Shaping a nanobody against dihydroneopterin aldolase

The target is 7,8-dihydroneopterin aldolase, an enzyme of folate biosynthesis, from an Oscillospiraceae bacterium. The site is a largely helical surface with adjoining loops. All structures and outcomes here are computed, and none has been checked by experiment.

Target sequence: MEECETMTSDRIIIKGLEIFAHHGVLPEEKRDGQYFYLDIELSVDLSAASVSDELGDTINYDEVCRIAGEVMTASVYDLIEKAAGEVCTALLKAFPTVEQVDLTLRKPSAPVCRKVDYAAVRLVRGRI

Starting nanobody: QVQLAESGGGLVQPGGSLRLSCSASGGTAPIYVMGWYRQAPGKQRELVASIIASGSGYTNYADSVKGRFTISRDNVEKRVYLEMNNLKPEDTAVYYCNAYTSAGDYWGQGTQVTVSS

Residues are numbered sequentially along each chain, not by an antibody scheme. At the start, the binder's CDR1 lies against target Glu70, Val71, Ala74, Lys93 and Ala94. CDR2 spans target Glu63 to Phe95, and CDR3 meets target Glu86, Thr89, Ala90 and Lys93. Every substitution is made in the binder, and each variant is built on and compared with the incumbent, the best design so far.

When Tyr32→Met/Tyr100→Phe is introduced, the complex is predicted to be tighter. In CDR1, Met32 keeps target Glu70 and Val71 and trades Ala74 for Ile67. In CDR3, Phe100 stays against target Ala90 and Lys93 but loses Thr89 and the hydrogen bond to Glu86. Binder Val33, Ile52 and Ser54 also lose contacts. Less polar side chains may suit these patches, though neither substitution can be credited alone. Both are carried forward.

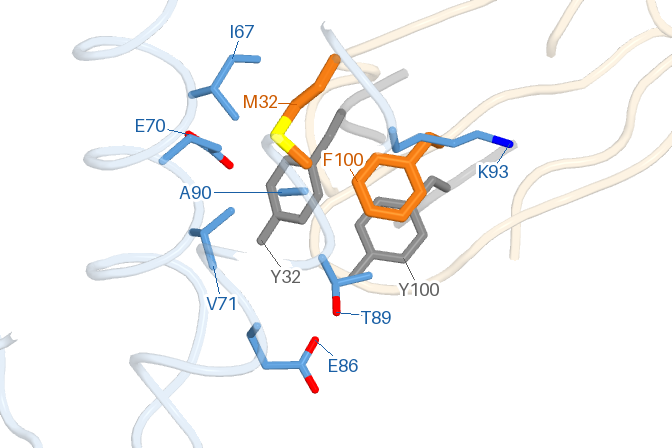
Tyr32→Met/Tyr100→Phe near target Ile67, Glu70, Val71, Ala90 and Lys93, with old side chains gray, new ones orange and target residues blue. The close-ups each come from a single predicted structure, whose polar contacts are dashed; the discussion ignores those that don't recur across predictions.

The Tyr58→Arg mutant is expected to bind far less avidly than the incumbent. In CDR2, Tyr58 rests on target Ile59 and Phe95, whereas arginine hydrogen-bonds to the target backbone at Leu55, Gly56 and Thr58. These bonds, which compete with water, apparently cannot repay the lost nonpolar contact.

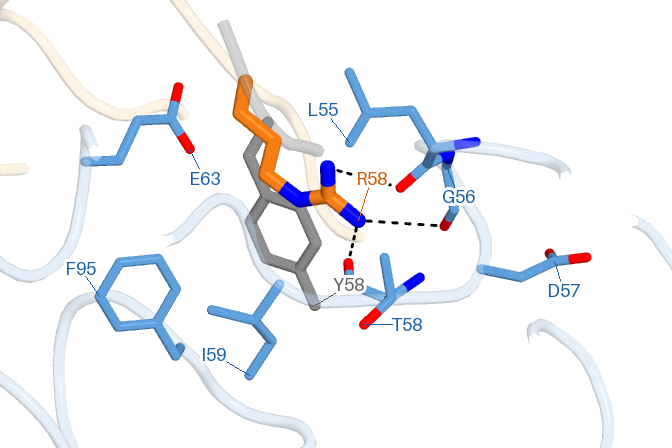
Tyr58→Arg near target Leu55, Gly56, Thr58, Ile59 and Phe95.

Carrying Ser102→Gln, the binder is predicted to attach much less firmly. Ser102 in CDR3 only grazes target Ala74, while glutamine reaches Val71 and hydrogen-bonds to Tyr77. The added contacts do not explain the decline.

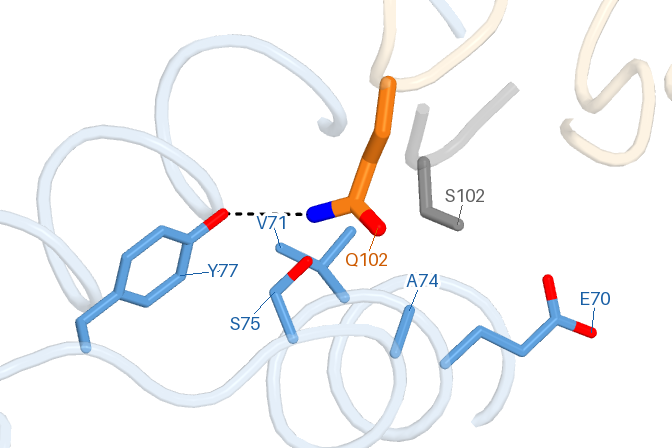
Ser102→Gln near target Val71, Ala74 and Tyr77.

With Tyr58→His/Ser102→Gln, the modelled complex is far weaker. The binder cannot be placed reliably, so its new contacts are unknown. Histidine offers target Ile59 and Phe95 a smaller, more polar ring, but Gln102 is already unfavorable by itself on this incumbent.

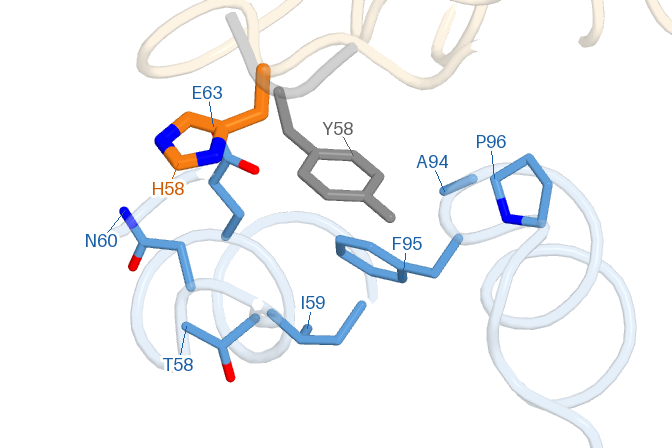
Tyr58→His near target Ile59, Glu63 and Phe95.

The Gly55→Leu/Asn98→Gln mutant should, by prediction, bind far less avidly. No dependable binding mode emerges. In the incumbent, CDR2 Gly55 skims target Glu63 and CDR3 Asn98 hydrogen-bonds to target Lys93. A longer amide could misplace that bond, or leucine could strain the loop.

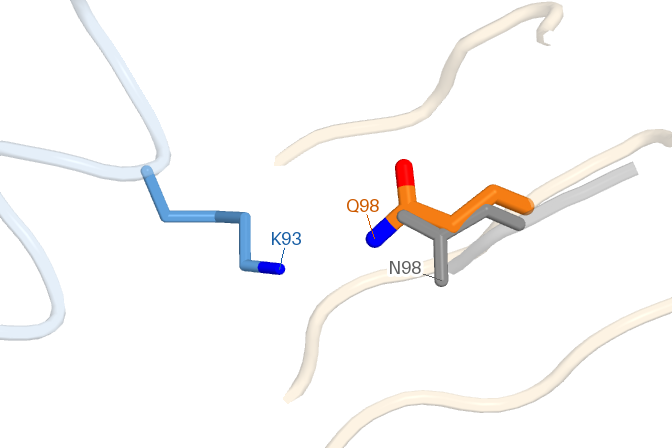
Asn98→Gln beside target Lys93.

Carrying Phe100→Trp, the binder is expected to hold much less firmly. Tryptophan touches target Ala90 and Lys93 just as phenylalanine does, and binder Ile52 even regains target Ile67. The contacts leave the loss unexplained, although the larger ring may fit poorly against the helix.

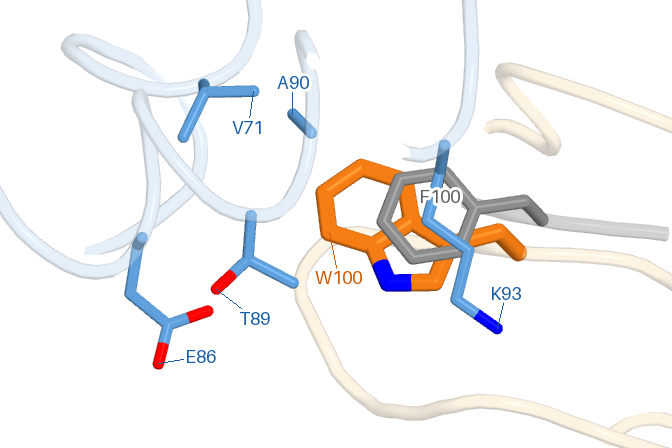
Phe100→Trp near target Glu86, Thr89, Ala90 and Lys93.

When Ser102→Arg/Asp105→Asn is introduced, the predicted complex is far weaker. Its geometry is uncertain, but neutral asparagine cannot preserve the salt bridge from CDR3 Asp105 to target Lys93. Arginine also adds bulk and charge where serine brushes target Ala74, so either change could be responsible.

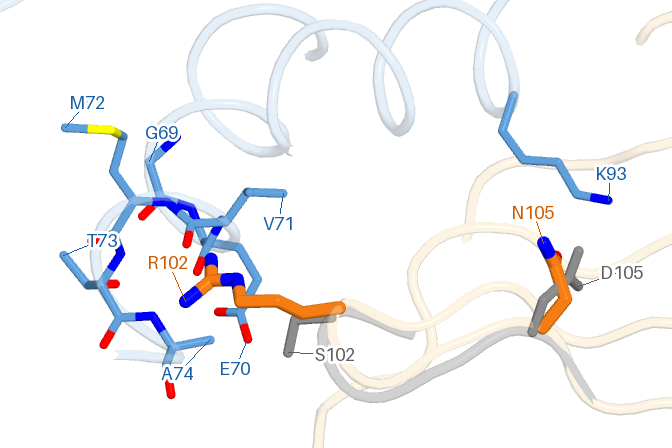
Ser102→Arg/Asp105→Asn laid onto the earlier design's pose, near target Val71, Ala74 and Lys93.

The Gly55→Glu mutant is expected to bind about as avidly as the incumbent. Glycine's slight touch on target Glu63 disappears, as does the backbone hydrogen bond from binder Ser56 to that residue. The new glutamate finds no lasting partner and probably faces solvent. It is not retained.

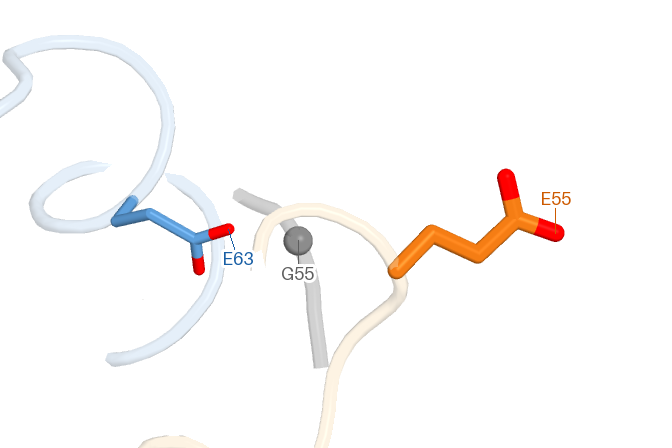
Gly55→Glu beside target Glu63.

Carrying Met32→Phe, the binder is predicted to attach far more firmly. Phenylalanine keeps target Glu70 and Val71, exchanges Ile67 for Ala74, and the binder shifts. Its Val33 and framework Leu47 now meet target Lys93, and Ser50 hydrogen-bonds to the backbone of target Ala94, while Ser56 loses its backbone bond to target Glu63. A rigid, nonpolar ring seems to seat well on this helix and may improve the fit elsewhere. This variant becomes the incumbent.

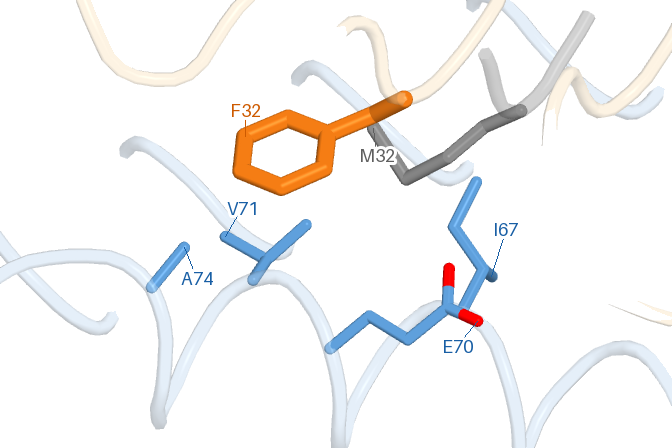
Met32→Phe near target Ile67, Glu70, Val71 and Ala74.

When Met34→Val/Ser102→Gln is introduced, the computed complex is tighter. Neither residue at CDR1 position 34 makes steady contact with the target. Where Ser102 only skirts target Ala74, Ser75 and Tyr77, glutamine lies against Ala74 and hydrogen-bonds to Ser75. Binder Tyr58 loses target Phe95, and Phe100 loses target Glu86. Glutamine's partners differ from those in its earlier, unfavorable setting, so its value may depend on the shifted pose or on Val34. Both substitutions are kept.

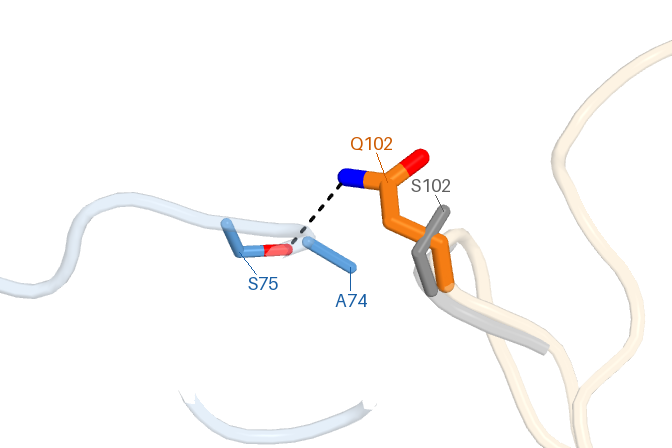
Ser102→Gln beside target Ala74 and Ser75.

The Phe100→Ala mutant is predicted to bind far less avidly. Phenylalanine covers target Thr89, Ala90 and Lys93, and with only a methyl group there the binder finds no convincing position. Together with the tryptophan result, this suggests a patch suited to a single six-membered ring.

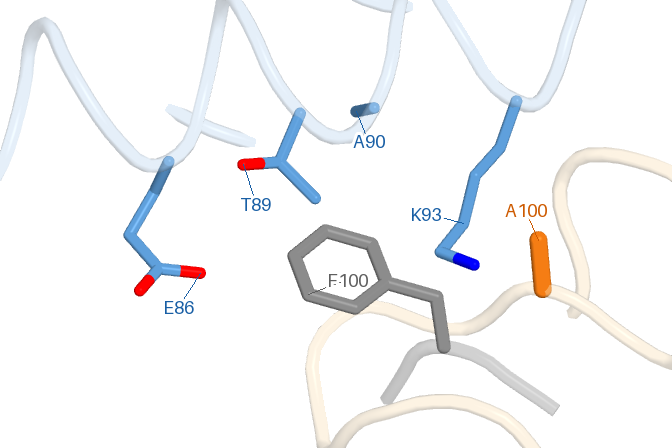
Phe100→Ala near target Thr89, Ala90 and Lys93.

Carrying Gly55→Asp/Tyr58→Glu, the binder is expected to attach much less firmly. Position 55 remains out of steady contact. Glu58 touches target Asn60 and Glu63, as Tyr58 now does, but brings a negative charge close to that of Glu63. Repulsion is a plausible cause, though Asp55 may contribute. New hydrogen bonds from binder Ser56 to target Glu63, and from Gln102 to the backbone of target Ala74, do not compensate.

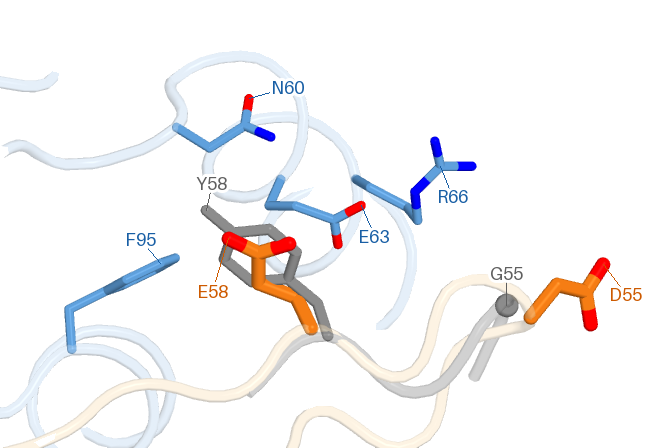
Gly55→Asp/Tyr58→Glu near target Asn60, Glu63, Arg66 and Phe95.

With Val33→Pro, the modelled complex is far weaker. Val33 in CDR1 nestles among target Ile67, Lys93 and Ala94, whereas the proline variant has no trustworthy placement. Proline removes a backbone NH and restricts the chain, which may distort the loop.

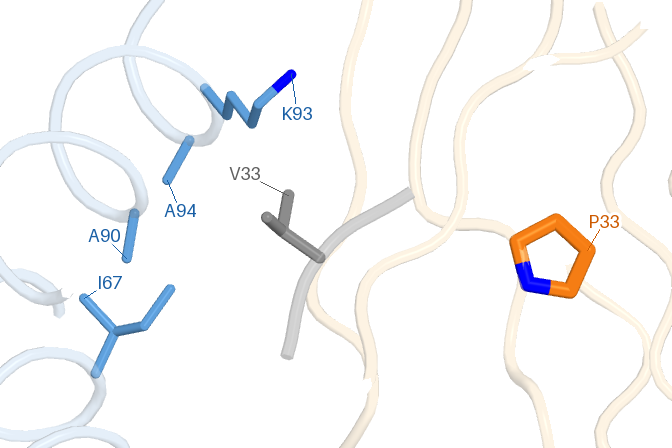
Val33→Pro laid onto the earlier design's pose, near target Ile67, Lys93 and Ala94.

The Phe32→Ser/Asn98→Trp mutant is expected to bind far less avidly. Its arrangement on the target is unresolved. Serine removes the ring from target Val71 and Ala74, and tryptophan puts bulk in place of the amide bonded to target Lys93. Their separate costs are unknown.

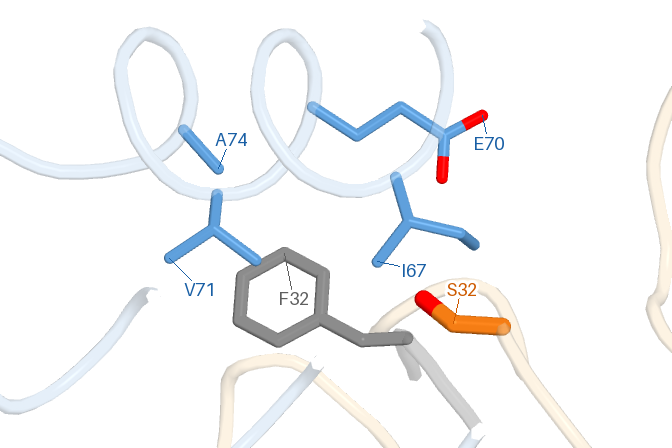
Phe32→Ser near target Glu70, Val71 and Ala74.

Carrying Val33→Pro/Tyr58→Arg, the binder is predicted to hold much less firmly. Again it cannot be positioned with confidence. Arginine might in principle pair with target Glu63, which Tyr58 touches, but there is no sign of rescue. Each substitution has already proved unfavorable alone.

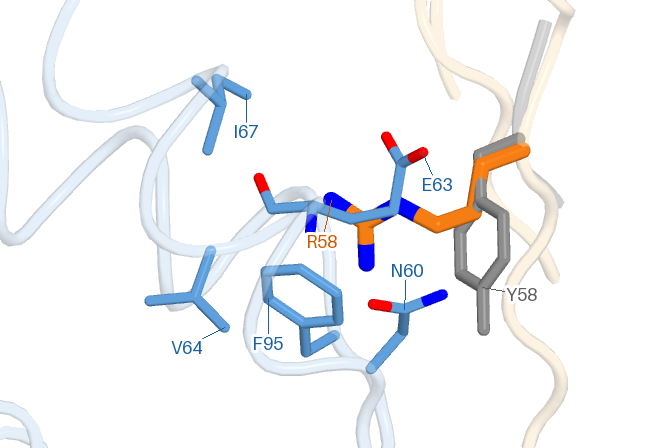
Tyr58→Arg laid onto the earlier design's pose, near target Asn60, Glu63 and Phe95.

When Ile52→Val/Phe100→Ala is introduced, the computed complex is far weaker and lacks a well-defined geometry. Valine shortens the CDR2 side chain that meets target Ile67, Ala94 and Phe95. Because Ala100 alone is so damaging, little can be concluded about Val52.

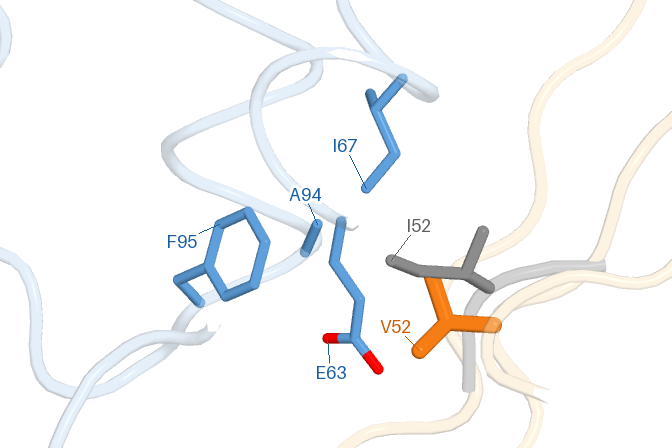
Ile52→Val near target Ile67, Ala94 and Phe95.

The Val33→Tyr mutant should, by prediction, bind far less avidly. No reliable placement is found. Tyrosine is probably too large for the space that valine fills between target Ile67, Lys93 and Ala94.

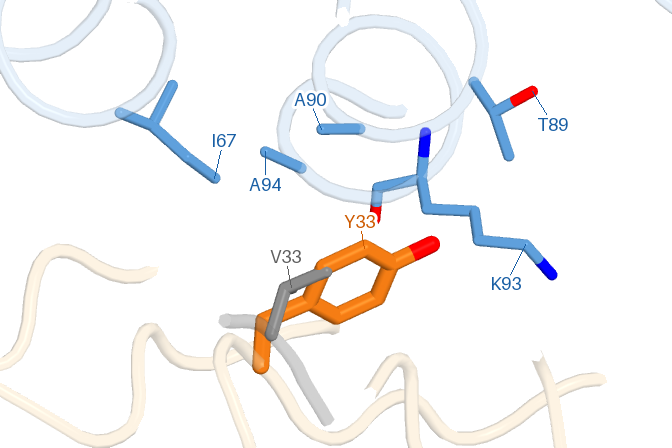
Val33→Tyr laid onto the earlier design's pose, near target Ile67, Lys93 and Ala94.

The best design overall carries Tyr32→Phe/Met34→Val/Tyr100→Phe/Ser102→Gln. Its interface is modelled with confidence, and it is predicted to bind far better than the starting nanobody.

Final nanobody: QVQLAESGGGLVQPGGSLRLSCSASGGTAPIFVVGWYRQAPGKQRELVASIIASGSGYTNYADSVKGRFTISRDNVEKRVYLEMNNLKPEDTAVYYCNAFTQAGDYWGQGTQVTVSS

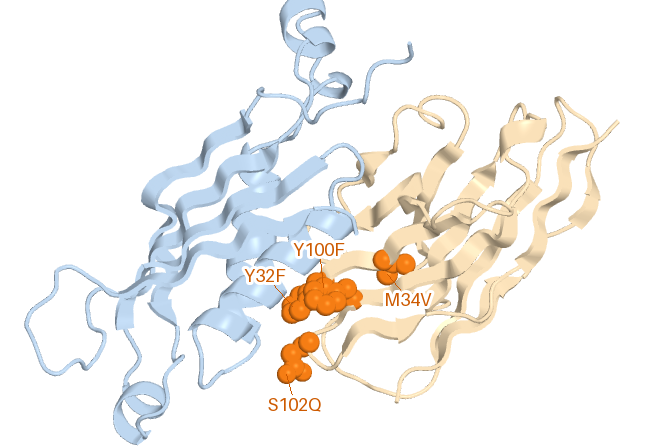
The whole final complex, with the target pale blue, the binder pale orange and side chains that differ from the start as orange spheres.

Against this target, the predictions favor closely sized nonpolar side chains on the helices. Binder position 32 does best with phenylalanine over target Val71 and Ala74, and position 100 with phenylalanine over target Thr89, Ala90 and Lys93. Compact Val33 and Ile52 cover target Ile67 and Ala94, and tyrosine remains the preferred residue at 58, beside target Asn60 and Glu63.

Polar contacts complete the modelled interface. Binder Asn98 and Asp105 give target Lys93 an amide and a counter-charge, though neither is tested alone. Binder Ser50 and framework Asn60 bond to the backbone of target Ala94, and Ser54 bonds to target Glu70. Gln102 reaches target Ser75 but is favored only in the company of Phe32 and Val34. The predictions argue against proline or tyrosine at 33, alanine or tryptophan at 100, arginine at 58 and probably an acid there too. Added hydrogen bonds are, by themselves, no assurance of a better design.